The target is a transcription factor zinc-finger domain-containing protein from Myxococcia, or possibly one domain of it.

Target sequence: MDCPRCSVELNEIAHEDSAVQRCAECGGIWVGDAADLNKVLLHANLPALSALGGYVNADEISGMCPACNVDLVVVEGGEKRSLAYDTCESCGGIWVDGTEDEPAAELDWKGATSQVVAFFKAFAKKK

Starting antibody Fv, with the heavy chain (HC) and light chain (LC) each numbered sequentially: VH: QVQLVQSGAEVKKPGASVKVSCKASGYKFTSFSINWVRQAPGQGLEWMGEIFPFDGFTYYDEKFQGRVTMTRDTSISTAYMELSRLRSDDTAVYYCARGRYPGMFIPDYWGQGTTVTVSS VL: DIQMTQSPSFLSASVGDRVTITCRASQSIGKLLAWYQQKPEKAPKRLIYKASKLDSGVPSRFSGSGSGTEFTLTISSLQPEDFATYYCQQAYERPWTFGQGTKLEIK

Predicted structure:
Amino acid sequence: MDCPRCSVELNEIAHEDSAVQRCAECGGIWVGDAADLNKVLLHANLPALSALGGYVNADEISGMCPACNVDLVVVEGGEKRSLAYDTCESCGGIWVDGTEDEPAAELDWKGATSQVVAFFKAFAKKK
Amino acid sequence: QVQLVQSGAEVKKPGASVKVSCKASGYKFTSFSINWVRQAPGQGLEWMGEIFPFDGFTYYDEKFQGRVTMTRDTSISTAYMELSRLRSDDTAVYYCARGRYPGMFIPDYWGQGTTVTVSS
Amino acid sequence: DIQMTQSPSFLSASVGDRVTITCRASQSIGKLLAWYQQKPEKAPKRLIYKASKLDSGVPSRFSGSGSGTEFTLTISSLQPEDFATYYCQQAYERPWTFGQGTKLEIK
């Protein structure tokens, strides 16, 4: 699986029966299973993806799905629709961009899921 | 191989209710949504609503709000659609179809359909 | 709600013909449009998504184009198995809506 931004190989971060993929170069995170993401969100007292909503931006160019090699689709949310994640319309996987100029070389499950939770906390704010 | 298998045909009187089942196999049931679409004889396709099996969250088309209930049983990977206060114009084939998160409906797999006939 | 209008409603053509079906949305939906083929007494089958992306296993004679409000499905050389009804569907916002259908008859 290759990073949709950097084209380097993603690093798997596993915990129990769940896994995410992280780019060590840009810090972005791929969650290939929506159920795994929903578990992470629910443990953080956030709504699951079903209730988060979002606005598909059909005109925005996006990267390639790490699993399917098709174009990713941009979903906008948060205040003034200022935040975006990518999703694969073939497999349903989700990509969240990294936020740091110099991301840590390695990250464990708690660090990776904290990054995803922080993004979706902001994404869930509509007002 | 992904498969959606629906319950058999139903004949109902006006005012009754019908409950159609959709059993999923070949994929992780809680990772995708299930949509319900109907088609009256000789007519086009009409989206009725969507359930997310992970948490049971639903969206209904406004015209069915108050008459439709969508549920699921994750232990047997099965979704249900119940339509109440049936009328003759509810006669249709009812399909379940697999969708995705977030809120994009482009189903990749469909059930075989369930014919519901409402007649006096 | 977003209304989807197809034209023509009925189309008769010969094997080998080039066939074009048009779909219009009542507001811009970008490229979030899918095309389905439905044969009698069968569930619909997705042909095209994102206006122009061919689904796996769909013959290359099928193509889609358009964005915004105007979309087309083209069959470059009609085959006997292409006898069906074709639907467009917007995937931009709920409630998800379909065009009224185009019935393609082959003599």

All structures and binding changes described here are computational predictions, not laboratory observations.

What does HC F54T do to the starting design? Predicted binding is far weaker. In CDR-H2, the phenylalanine rests against A35, N38, K39 and L42 on a target helix. With threonine there, the antibody cannot be placed reliably on the target, perhaps because so small a side chain cannot cover that surface. The starting design remains the current lead.

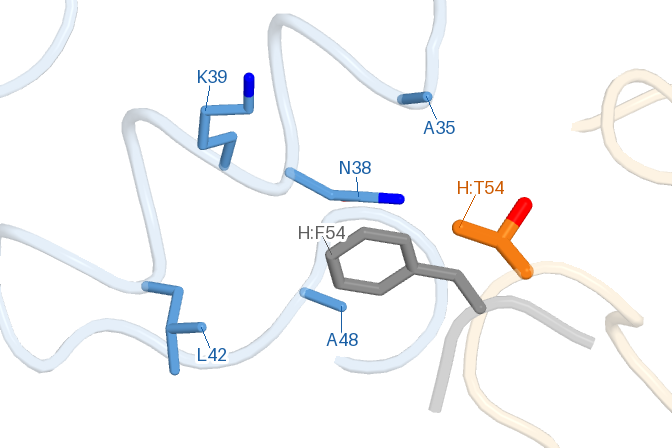
HC F54T, with the old side chain in gray, the new one in orange and target residues A35, N38, K39, L42 and A48 in blue. These views use one predicted model apiece and draw its polar contacts as dashes; the text follows the consensus of the predictions, so the two can differ.

How does HC R100G fare in CDR-H3? This candidate is superior by the score and becomes the current lead. The arginine lies against target E89 and hydrogen bonds to its backbone, whereas glycine makes no lasting contact. The contacts alone do not explain the gain, though accommodating a long, charged side chain here may cost more than its interactions repay.

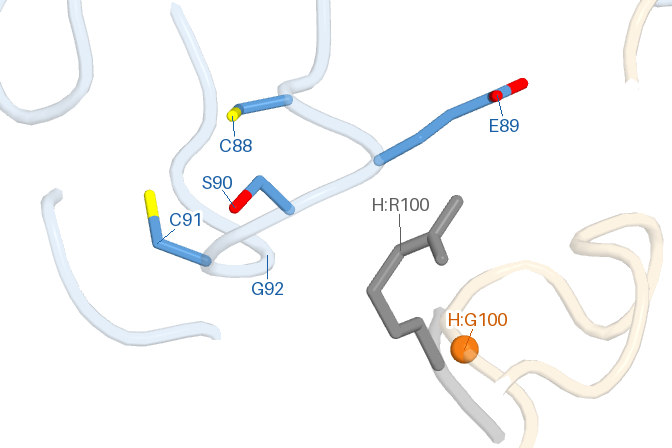
HC R100G beside target C88, E89, S90, C91 and G92.

What happens with HC F52M? It makes predicted binding much weaker, and the mutation is dropped. The CDR-H2 phenylalanine sits against target S50, while the methionine candidate yields no dependable bound structure. A rigid ring may support the loop's shape in a way that a flexible chain cannot, even though both are hydrophobic.

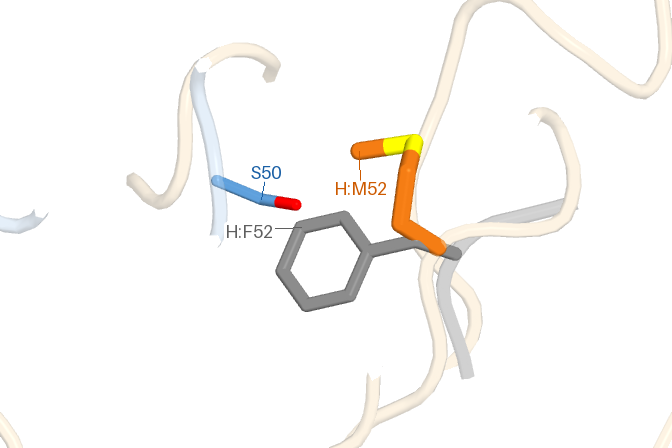
HC F52M next to target S50.

What is the effect of HC T30Y in CDR-H1? By the score, the result is far inferior to the current lead. Threonine only grazes target A35, and with tyrosine the arrangement of the complex becomes uncertain. There may be too little room for a large ring, although no reliable structure confirms this. Threonine stays.

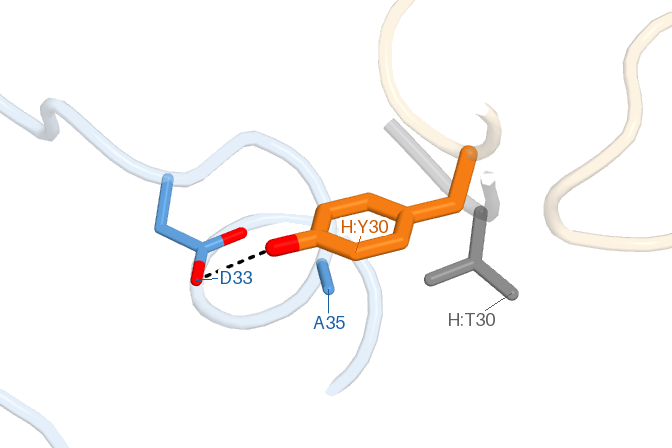
HC T30Y near target D33 and A35.

How does HC G100V compare? Predicted binding is stronger, and valine is carried forward. Where glycine offers no stable contact, valine nestles against target E89 and G92. Elsewhere, LC Y49 meets target V70 and LC K50 gains a hydrogen bond to the backbone of target D71, while HC P102 loses touch with target V75. With valine ahead of glycine and glycine ahead of arginine, this site seems to suit a compact side chain that fills a small space.

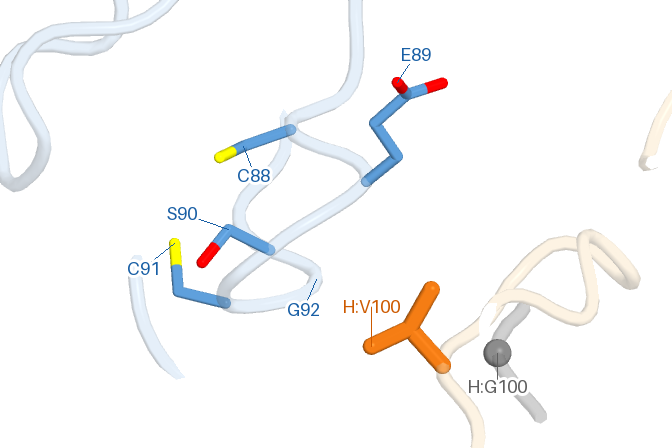
HC G100V with target residues C88 through G92.

What comes of LC K50R in CDR-L2? The candidate is superior by the score and takes over as the current lead. Lysine hydrogen bonds to the backbone of target D71 and L72 and leans on D71 and E89. Arginine instead lies against target A58, V73 and E89, forming a salt bridge with E89. The charge is unchanged, so the benefit may come from how arginine's broad tip engages the glutamate.

Other contacts shift as well. HC Y101 gains a hydrogen bond to target N38, LC Y49 trades target V70 for E89, and LC Y92 lets go of target A58.

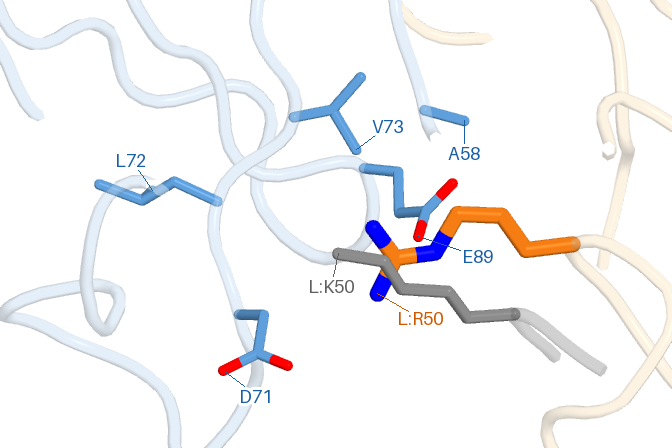
LC K50R among target A58, D71, L72, V73 and E89.

Does HC F57L change the picture? Predicted binding is about the same, so the current lead keeps its phenylalanine. Both side chains cover target S50 and A51 from CDR-H2, which suggests that this patch of helix accepts a hydrophobic partner with or without a ring.

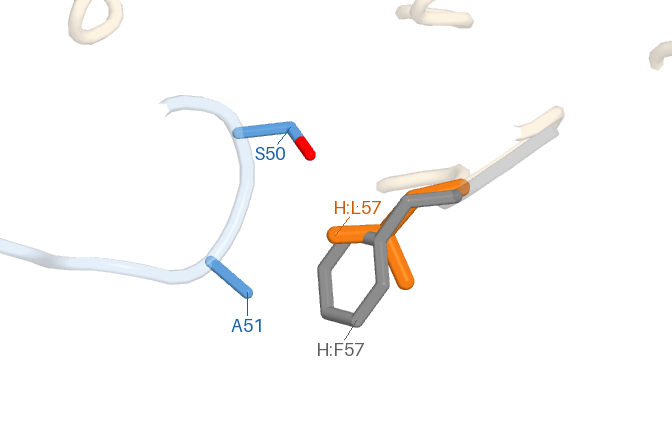
HC F57L beside target S50 and A51.

And HC F32L, in CDR-H1? Here predicted binding is far weaker, and the candidate is set aside. Phenylalanine presses against target C91, but leucine merely brushes C91 and G92. The hydrogen bond from HC Y101 to target N38 also disappears. Leucine probably lacks the reach and flat face needed to fill this space.

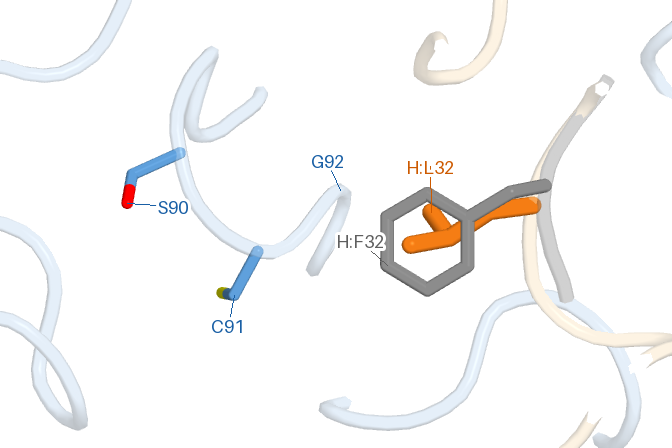
HC F32L near target S90, C91 and G92.

Where does HC F54L land? It is far inferior by the score and is not kept. Leucine still touches target N38 and K39 but gives up A35 and L42, and HC Y101 again loses its hydrogen bond to target N38. Together with the threonine result, this implies that the helix calls for the breadth of the ring, and that hydrophobic character alone falls short.

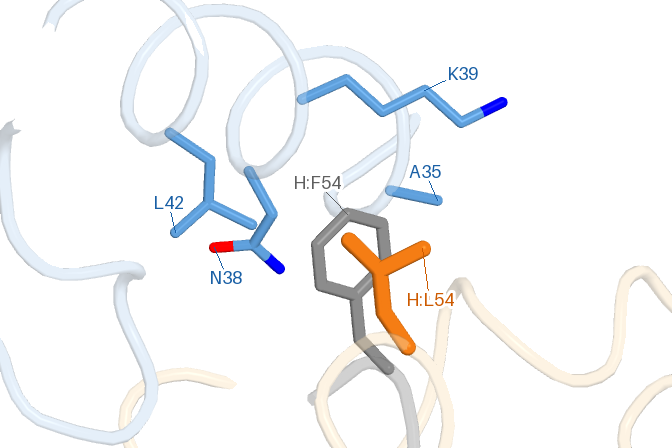
HC F54L with target A35, N38, K39 and L42.

What about LC R50N? Predicted binding is essentially level with the current lead, which retains arginine. Asparagine replaces the salt bridge and the packing against target A58, V73 and E89 with a hydrogen bond to E89. LC Y49 moves from target E89 back to V70. A positive charge therefore looks optional here, and what arginine and asparagine share is a direct polar interaction with the glutamate.

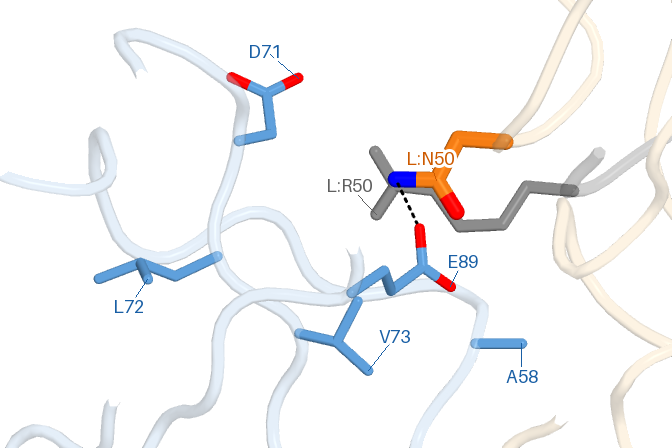
LC R50N among target A58, D71, L72, V73 and E89.

How does the pair HC K28R + LC G30S perform? Predicted binding is stronger, and both mutations join the current lead. In CDR-H1, arginine preserves lysine's salt bridges to target D33 and D36 and adds packing against D33 and A35, though it remains near the like charge of target K39. In CDR-L1, serine hydrogen bonds to target D59, where glycine has no persistent contact.

Meanwhile, HC Y101 loses its bond to target N38, and HC P102 no longer rests on target T87. Each new side chain is a plausible partner for the acidic surface it faces, but because they arrive together, neither can be credited separately.

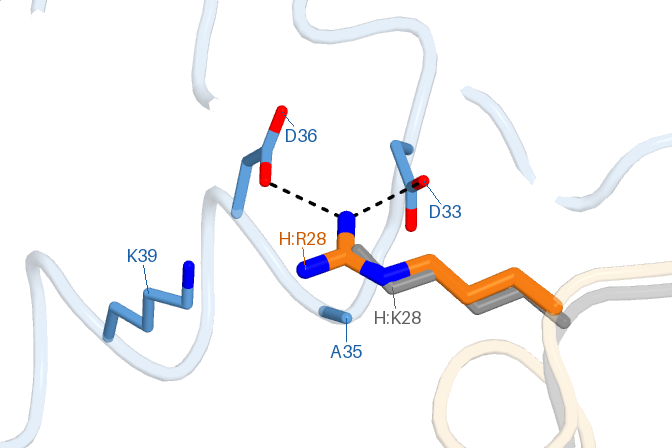
HC K28R beside target D33, A35, D36 and K39.

What does LC Y92R do in CDR-L3? By the score, it roughly ties with the current lead and is not adopted. Tyrosine has no consistent contact with the target at this stage, and arginine only skims target V56. LC R50 also loses its packing against target E89, with little apparent net effect.

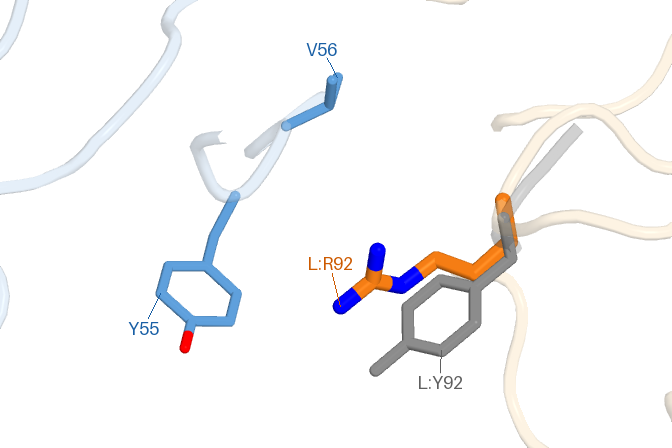
LC Y92R near target Y55 and V56.

How about LC Y92F at the same position? Predicted binding hardly moves, and tyrosine stays. Neither ring engages the target steadily, so removing the hydroxyl appears to take nothing from the interface.

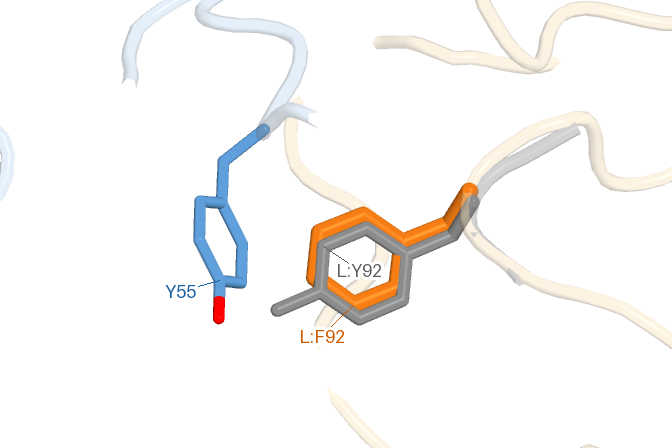
LC Y92F next to target Y55.

What follows from HC F54D? The candidate has weaker predicted binding, so phenylalanine is retained. Aspartate forms a hydrogen bond to target N38 but gives up the packing across A35, N38, K39 and L42. That polar contact seems a poor exchange for the ring's coverage, and no salt bridge to target K39 appears.

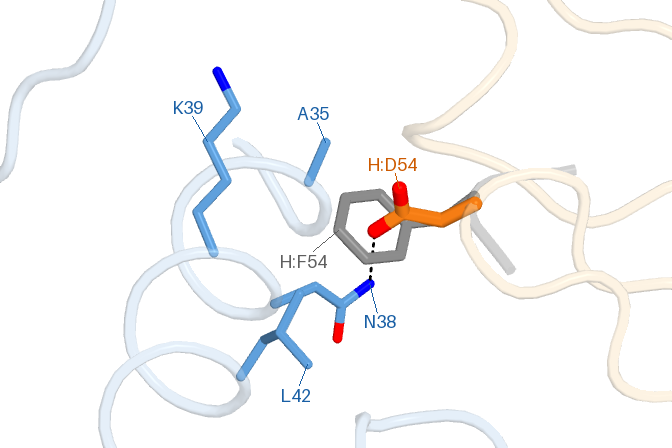
HC F54D with target A35, N38, K39 and L42.

How does HC D55E + LC L32F turn out? It is far inferior by the score, and neither mutation is carried forward. The CDR-H2 glutamate keeps aspartate's hydrogen bond to target S50 and also reaches A48. The CDR-L1 phenylalanine keeps leucine's contacts with target V56 and A58 and adds V73.

However, HC M104 loses target V56 and LC R50 loses target A58. The larger side chains may gain their contacts by displacing neighbors, though the penalty could come from either mutation or from both.

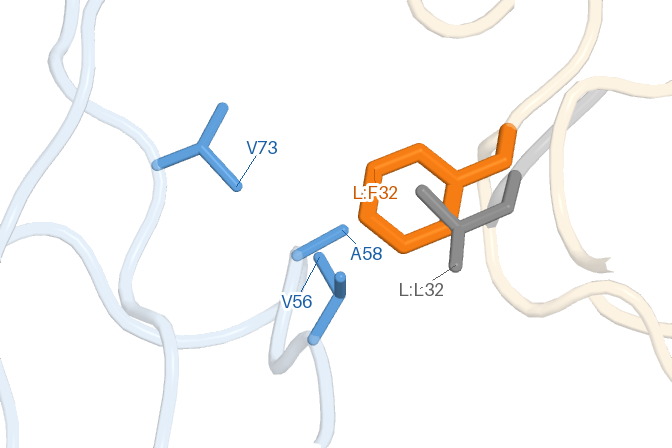
LC L32F beside target V56, A58 and V73.

What is the result of HC F57Y? Predicted binding is practically unchanged, and the current lead stands. Tyrosine lies over target S50 and A51 just as phenylalanine and leucine do, and its hydroxyl finds no new partner on the target.

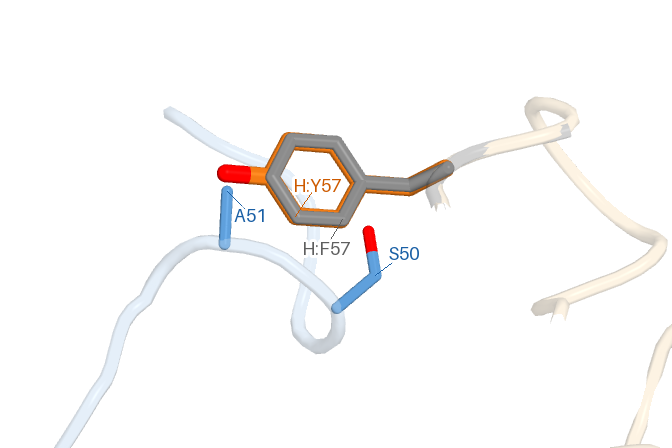
HC F57Y next to target S50 and A51.

The best design overall carries HC K28R + HC R100V + LC G30S + LC K50R, with the valine reached by way of glycine. Its predicted binding is far stronger than that of the starting design, and its interface is modelled with confidence.

Final sequence: VH: QVQLVQSGAEVKKPGASVKVSCKASGYRFTSFSINWVRQAPGQGLEWMGEIFPFDGFTYYDEKFQGRVTMTRDTSISTAYMELSRLRSDDTAVYYCARGVYPGMFIPDYWGQGTTVTVSS VL: DIQMTQSPSFLSASVGDRVTITCRASQSISKLLAWYQQKPEKAPKRLIYRASKLDSGVPSRFSGSGSGTEFTLTISSLQPEDFATYYCQQAYERPWTFGQGTKLEIK

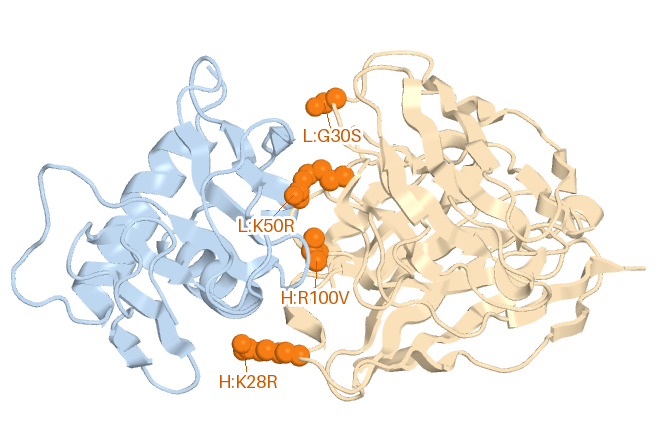
The whole final complex, with the target in pale blue, the antibody in pale orange and the side chains that differ from the start as orange spheres.

So what does this target want from a binder? The predictions favor aromatic rings at HC F54, across the target helix from A35 to L42, at HC F52, against target S50, and at HC F32, against target C91. Around target S50, HC D55 and HC Y59 supply hydrogen bonds while HC Y101 adds packing. Beside target E89 and G92, a compact valine is the best of the residues compared at HC position 100, with HC M104, HC I106 and LC Y49 also enclosing the glutamate.

The target's acidic residues are best met, in these models, by basic or hydrogen-bonding partners. In the final design, LC R50 forms salt bridges with target D71 and E89, although asparagine does about as well where it is tried, and LC K53 also pairs with target D71. HC R28, facing target D33 and D36, and LC S30, facing target D59, are favored as a pair. There is latitude at HC position 57, which takes phenylalanine, leucine or tyrosine, and at LC position 92, which takes tyrosine, phenylalanine or arginine.

The predictions argue against replacing the rings at HC positions 32, 52 and 54 with smaller or more flexible side chains, placing tyrosine at HC position 30 or arginine at HC position 100, and combining HC D55E + LC L32F. They also suggest judging each mutation by the whole interface, since a side chain can gain contacts while its neighbors lose theirs.